# Editing a minibinder against the ribonuclease P protein

The target was the ribonuclease P protein component from Bacillota.

Target sequence: MRLIRYYPRFLRQGDGGKRKREKRMEYLRVKKQADFQKLFSKGRRAFSPSLTMICMPSPQTRMGISVGKRHGKSVQRNRIKRLLREAFRAELKEMKGTWTIVLVPKVRDEYELSTFRKHLKCMIKKEKL

Starting binder sequence: SSAEKLYSQMLEILETFAAKGDDKKAEKFFEKVRKALKAGAAPDEAEENEKQIGKILAAFSND

The two are predicted to dock like this:
């Protein structure tokens, strides 16, 4: 299974003004041993009822989603990813620093945007991201 | 390549416990891996680090 990451690059303070079209964020894959070691050696873990978050300091904010066969077939896995991307974008403004973040959803019968948003918000605040 | 495969296995195991909601095992696995990486973290000790991580992976794969 491959780890897919999003880097919300162009979140703007575009309030009251014109808003540029949001581009799909760059995917980061873990390719170098040094980056991999950083994730496990420096990473902080936060747990919530709907997802686990692993985060470490980074020069720019990057986000990845880890879903596997236990989460369902391709259509369901893609739906989970879309929900998490949307939840992350909605809560990104609460982050003060720049982080590499990996989200691992828990297996559930139903996946809801509001639940992911709520738990992300709590974890961002608790971990002082 | 063998290091890349090893780290993919590490992520898969973490995903397994995290996805199941077994937060205690996910944390325990993460901490064991972290300690092994720090204990042998000289840049030229990649082979020894892989052996240590391999033992951890085997232990957690058997549930």
């Amino acid at each position: 299974m491959r780890l897919i990451r999003y880097y919300p690059r162009f979140l703007r303070q575009g309030d009251g003004g014109k808003r540029k079209r949001e581009k799909r964020m760059e995917y980061l894959r873990v390719k170098k041993q040094a980056d991999f070691q950083k994730l496990f050696s420096k990473g902080r873990r936060a747990f919530s009822p709907s997802l686990t978050m692993i985060c470490m300091p980074s020069p720019q904010t990057r986000m990845g989603i880890s879903v596997g066969k236990r989460h369902g077939k391709s259509v369901q896995r893609n739906r989970i990813k879309r929900l998490l991307r949307e939840a992350f974008r909605a809560e990104l403004k609460e982050m003060k620093g720049t982080w590499t973040i990996v989200l691992v959803p828990k297996v559930r019968d139903e996946y809801e945007l509001s639940t992911f948003r709520k738990h992300l918000k709590c974890m961002i605040k608790k971990e002082k991201l | 390549s063998s290091a890349e495969k090893l780290y993919s296995q590490m992520l898969e195991i973490l995903e397994t416990f995290a996805a199941k909601g077994d937060d205690k095992k996910a944390e325990k696995f993460f901490e064991k891996v972290r300690k092994a990486l720090k204990a042998g973290a000289a840049p030229d000790e990649a082979e020894e680090n892989e052996k240590q991580i391999g033992k951890i992976l085997a232990a957690f794969s058997n549930d």

All structures and outcomes described here were computed, and none was measured experimentally.

## Glutamate 15 to valine, phenylalanine 30 to methionine

Valine 15 in helix 1 and methionine 30 in helix 2 left predicted affinity about unchanged. Val15 exchanged hydrogen bonds to the target's Ser66 and Val67 for packing against its Ser66 and Val104. Met30 still met target Phe40 and Arg45 but missed Gly43 and Ile54. The starting design remained the current lead.

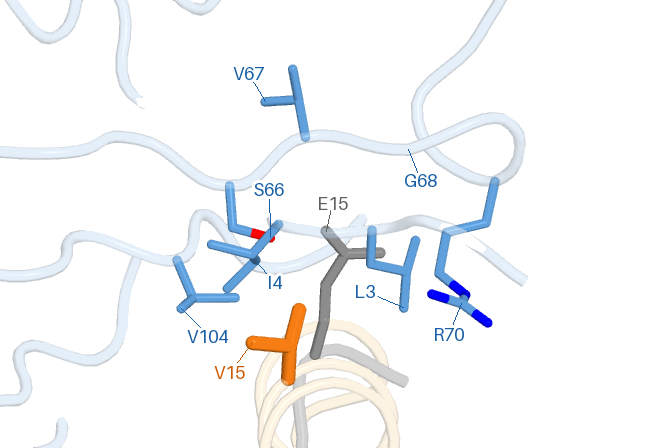
Glutamate 15 (gray) to valine (orange), with target residues including Ser66, Val67 and Val104 in blue. In every panel, a dashed line is a polar contact in that particular model; only those that persist from model to model count as bonds in the text.

## Phenylalanine 30 to histidine

Histidine 30 was disfavored by the calculation. It formed hydrogen bonds with the target's Arg45 and Phe40 backbone but lost Gly43 and Ile54, suggesting that polar bonds could not replace hydrophobic packing here.

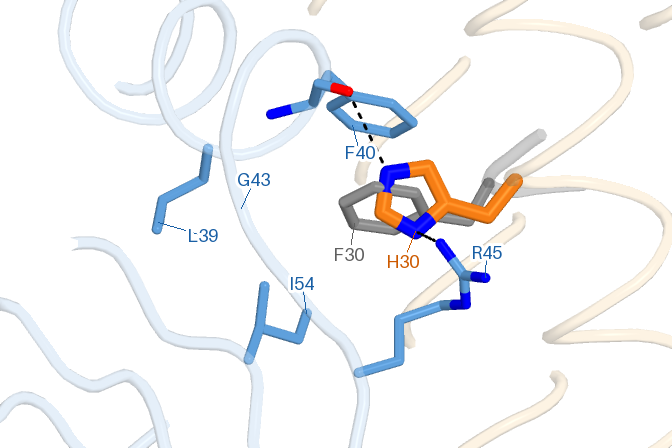
Phenylalanine 30 to histidine, beside target Phe40, Arg45 and Ile54.

## Alanine 19 to glycine, phenylalanine 30 to glutamine

With glycine 19 and glutamine 30, predicted affinity was far lower, and no reliable complex emerged. In the current lead, Ala19 of helix 1 made a backbone hydrogen bond with target Val107. Added flexibility there or loss of the Phe30 ring could have been responsible.

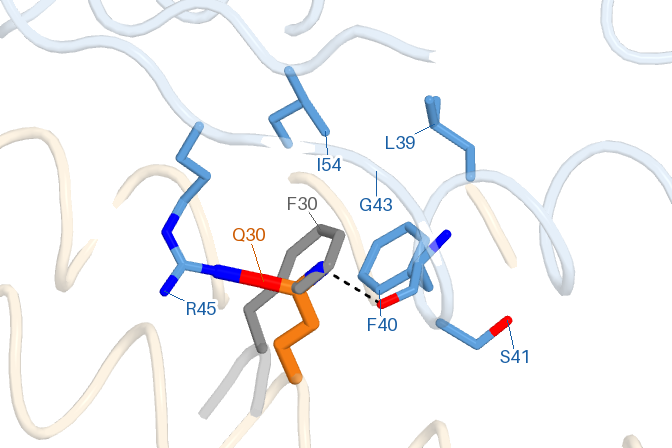
Phenylalanine 30 to glutamine, near target Phe40, Gly43 and Arg45.

## Phenylalanine 30 to valine

Valine 30 alone had a strongly negative predicted effect, leaving the binder's placement uncertain. Although hydrophobic, valine was probably too short to fill the space among the target's Phe40, Arg45 and Ile54.

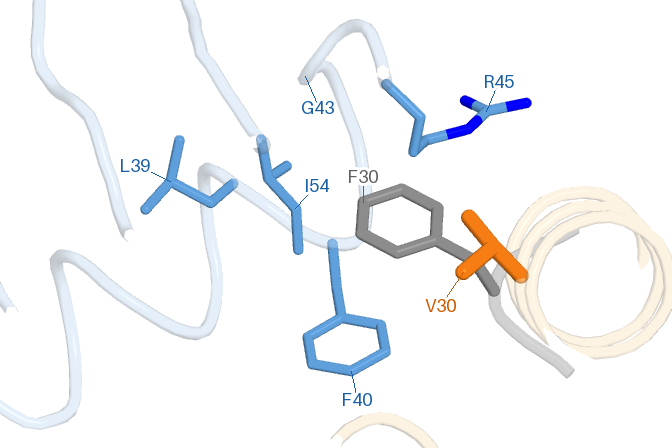
Phenylalanine 30 to valine, with target Phe40, Arg45 and Ile54.

## Methionine 10 to leucine, glutamate 15 to valine

The calculation favored leucine 10 with valine 15, and this helix 1 mutant became the current lead. Leu10 lay against target Phe40, as methionine had. Val15 gave up glutamate's hydrogen bonds to rest on target Met1, Ser66 and Val104. Elsewhere, binder Ala26 reached target Phe47, while binder Phe30 lost Ile54. Nonpolar packing may have helped, but neither edit was tested alone.

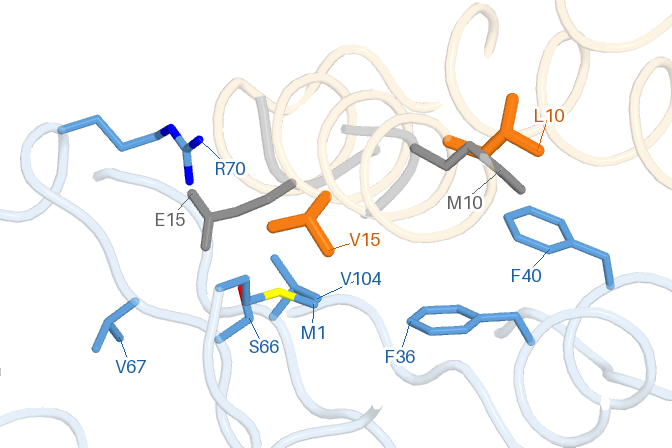
Methionine 10 to leucine and glutamate 15 to valine, with target Phe40, Ser66 and Val104.

## Tyrosine 7 to leucine, alanine 19 to serine, alanine 26 to valine

The predicted effect of leucine 7, serine 19 and valine 26 was neutral, so they were not kept. In helix 1, Leu7 lost tyrosine's hydrogen bond to target Gln37, while Ser19 preserved the backbone bond to target Val107. Val26 in helix 2 touched target Phe47, as alanine had.

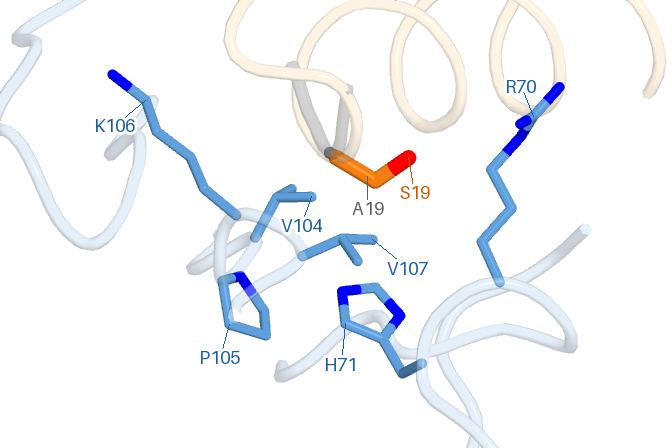
Alanine 19 to serine, near target Lys106 and Val107.

## Tyrosine 7 to leucine, glutamate 31 to aspartate

Predicted affinity held steady with leucine 7 and aspartate 31, and the current lead stood. Leu7 retained the target's Gln33 and Phe36 but not Gln37. Asp31 in helix 2 maintained the salt bridge to target Arg45.

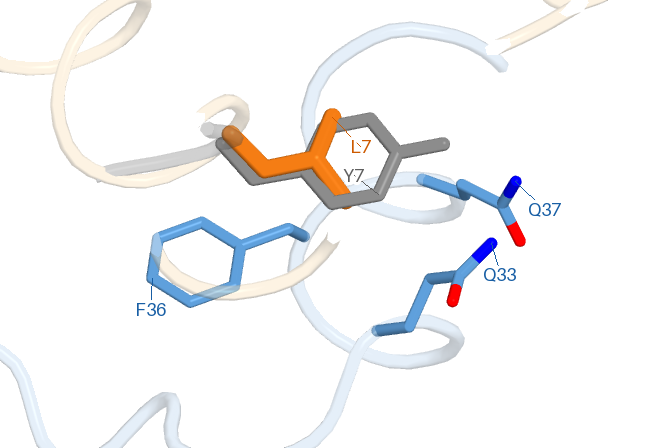
Tyrosine 7 to leucine, beside target Gln33, Phe36 and Gln37.

## Leucine 11 to glutamine

Glutamine 11 in helix 1 lowered predicted affinity. Leucine had touched the target's Met1 and Phe36, whereas glutamine found no lasting partner, probably because its amide suited this nonpolar surface poorly.

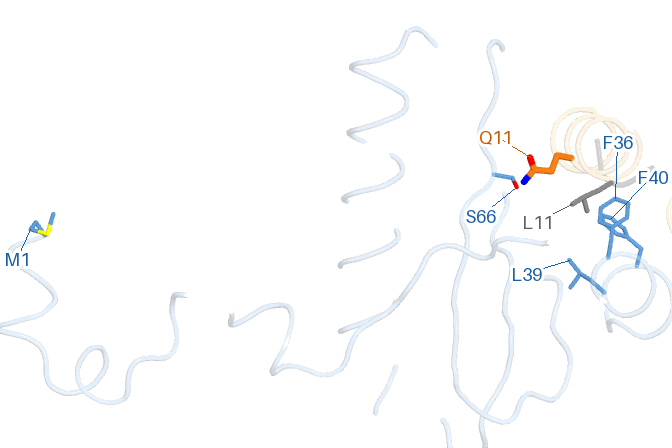
Leucine 11 to glutamine, near target Met1, Phe36 and Leu39.

## Glutamate 4 to aspartate, leucine 14 to lysine, alanine 19 to glutamate

Aspartate 4, lysine 14 and glutamate 19, all in helix 1, were strongly disfavored by the calculation, which gave no dependable binding arrangement. Glu4 had touched target Lys31, and Leu14 had covered target Phe40 and Ile54. Burying a charge at position 14 was a plausible cause, though the edits were not separated.

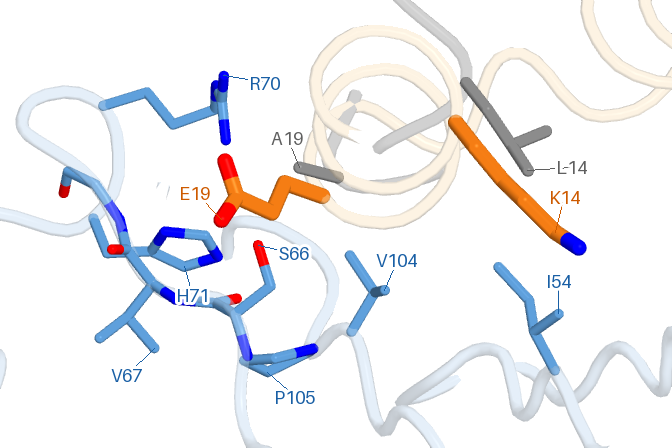
Leucine 14 to lysine and alanine 19 to glutamate, overlaid on the earlier pose near target Ile54, Arg70 and Val104.

## Leucine 10 to lysine, leucine 11 to phenylalanine, arginine 34 to lysine

Lysine 10, phenylalanine 11 and lysine 34 gave higher predicted affinity and entered the current lead. Lys10 still leaned on target Phe40. Phe11 reached beyond leucine's footprint, spanning the target's Phe36, Leu39, Phe40, Ile54 and Val102. In helix 2, Lys34 bonded to the backbone of target Gly43 and avoided arginine's close approach to the like-charged target Arg45. Fuller packing and less repulsion may both have contributed.

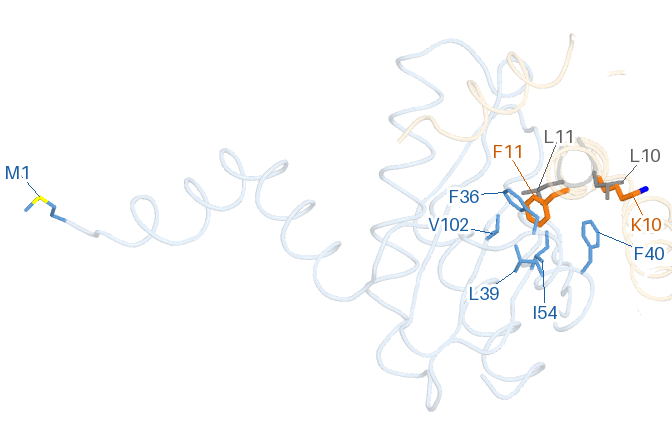
Leucine 10 to lysine and leucine 11 to phenylalanine, with target Phe36, Leu39 and Phe40.

## Alanine 18 to histidine, glutamate 31 to asparagine, leucine 37 to lysine

Histidine 18, asparagine 31 and lysine 37 had a large negative predicted effect. His18 in helix 1 added a hydrogen bond to target Thr52, but the binder shifted, perhaps to accommodate the ring. Asn31 lost the salt bridge to target Arg45, and Lys37 in helix 2 lost leucine's contacts with target Gln37, Phe40 and Ser41.

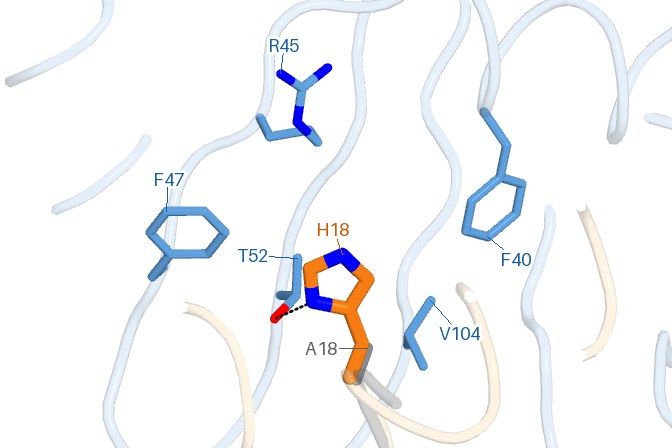
Alanine 18 to histidine, among target Phe47, Thr52 and Val104.

## Lysine 10 to methionine, phenylalanine 11 to leucine, glutamate 27 to aspartate

Predicted affinity was lower with methionine 10, leucine 11 and aspartate 27. Met10 kept target Phe40, and Asp27 in helix 2 kept the salt bridge to target Arg45. Leu11 reached only target Leu39, making the missing ring the likeliest explanation.

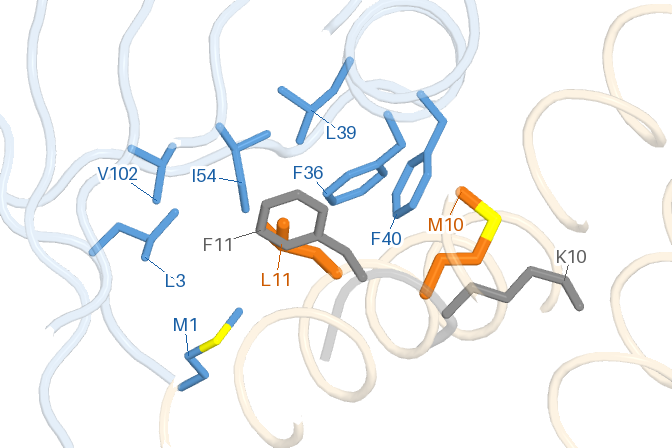
Lysine 10 to methionine and phenylalanine 11 to leucine, near target Phe36, Leu39 and Phe40.

## Glutamate 31 to aspartate

On its own, aspartate 31 had a positive predicted effect, and this mutant became the current lead. The shorter acid kept the salt bridge to target Arg45, and the neighboring binder Phe30 regained target Ile54. A closer fit was possible, although the same edit had made no difference alongside leucine 7 in an earlier lead.

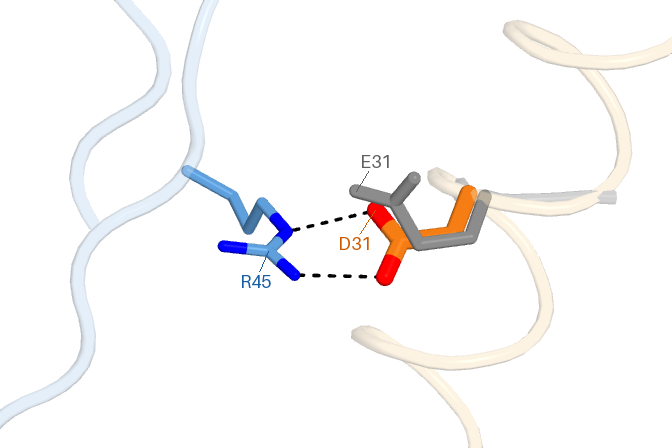
Glutamate 31 to aspartate, beside target Arg45.

## Tyrosine 7 to leucine, phenylalanine 11 to methionine

The calculation disfavored leucine 7 with methionine 11. Leu7 lost the target's Gln37 and Phe40, and Met11 lost its Ile4 and Val102. Since earlier mutants had tolerated Leu7, position 11 seemed the likelier cause.

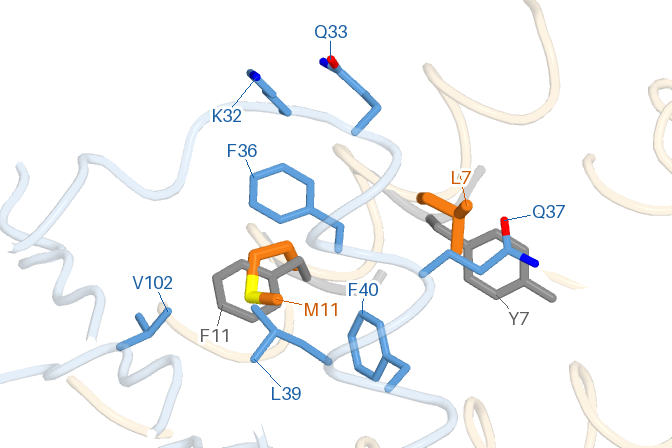
Tyrosine 7 to leucine and phenylalanine 11 to methionine, with target Phe36, Phe40 and Val102.

## Tyrosine 7 to leucine, phenylalanine 11 to methionine, glutamate 27 to asparagine

Combining leucine 7 and methionine 11 with asparagine 27 gave lower predicted affinity than the current lead. Met11 again missed target Ile4 and Val102, and Leu7 touched only target Gln33 and Gln37. Asn27 replaced the salt bridge to target Arg45 with a hydrogen bond, so both packing and charge pairing may have suffered.

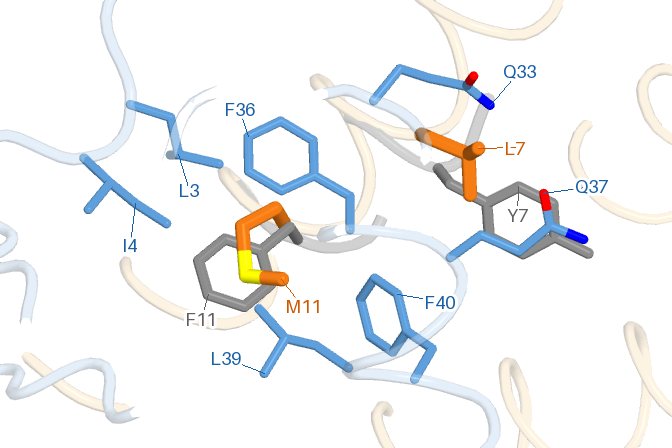
Tyrosine 7 to leucine and phenylalanine 11 to methionine, near target Ile4, Gln33 and Phe36.

## Aspartate 23 to methionine

Methionine 23 in helix 2 was heavily disfavored by the calculation, and the binder could not be placed reliably. Aspartate had rested on target Phe47 and paired with target Lys106. Methionine could not form that salt bridge, which was probably an important anchor.

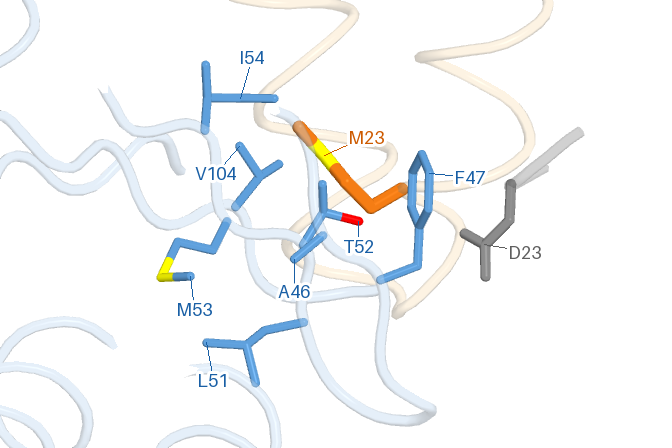
Aspartate 23 to methionine, overlaid on the earlier pose near target Phe47 and Thr52.

## Lysine 10 to methionine, phenylalanine 30 to methionine

Methionines at 10 and 30 made predicted affinity much lower. Met10 still touched target Phe40, but Met30 lost the target's Leu39, Gly43, Arg44 and Ile54, and binder Phe11 slipped off Phe40. Losing the ring probably mattered, though the neutral first mutant also carried Met30, so its cost may have depended on context.

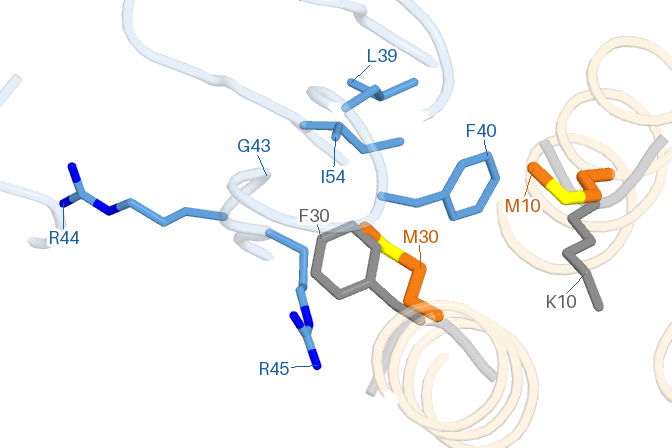
Lysine 10 and phenylalanine 30 to methionine, with target Phe40, Arg45 and Ile54.

## Alanine 19 to serine, glutamate 27 to asparagine

For serine 19 with asparagine 27, the predicted effect was negative. Ser19 kept the backbone bond to target Val107, but Asn27 offered target Arg45 a hydrogen bond without a countercharge, and binder Phe30 lost target Ile54. As serine had been tolerated before, the missing charge was the likelier cause.

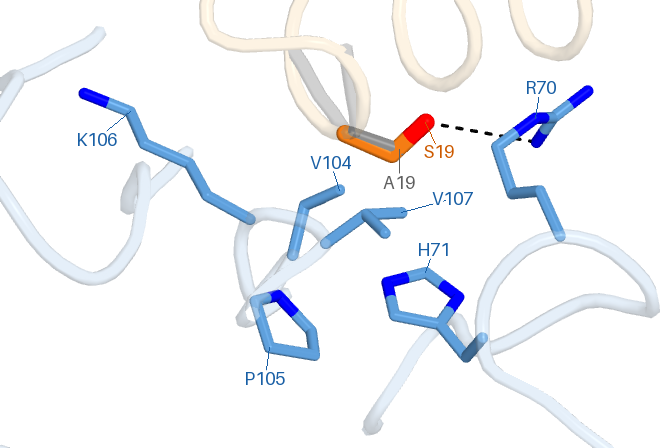
Alanine 19 to serine, beside target Pro105, Lys106 and Val107.

## The best design and what the target wanted

The best design was the mutant made by editing glutamate 31 to aspartate alone. It also carried methionine 10 to lysine, leucine 11 to phenylalanine, glutamate 15 to valine and arginine 34 to lysine. Its interface was modelled confidently, and its predicted affinity was far higher than at the start.

Final binder sequence: SSAEKLYSQKFEILVTFAAKGDDKKAEKFFDKVKKALKAGAAPDEAEENEKQIGKILAAFSND

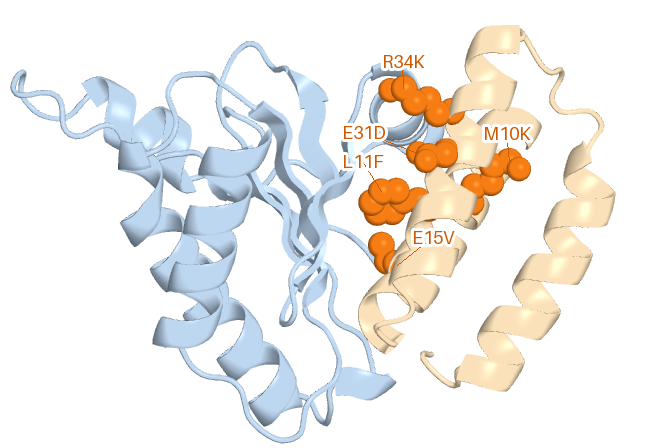
The final complex, with the target pale blue, the binder pale orange and the edited side chains as orange spheres.

The predictions favored a hydrophobic center around the target's Phe36, Phe40 and Ile54, with phenylalanines at binder positions 11 and 30, supported by the binder's Leu14, Val33 and Leu37. Small nonpolar side chains at 15 and 18 lay against target Val104. Position 19 bonded to target Val107 through its backbone and appeared to accept serine as well as alanine.

Around that center, the calculation favored acids facing the target's basic residues: binder Asp23 opposite Lys106, and binder Glu27 and Asp31 opposite Arg45. Lysines at 10 and 34 and valine at 15 belonged to favored combinations but were never tested alone. The predictions argued against smaller or polar side chains at 11 and 30 and against removing the acid at 23. Less certainly, because the edits came in groups, they also disfavored neutral residues at 27 and 31, lysine at 14 or 37, and bulk at 18.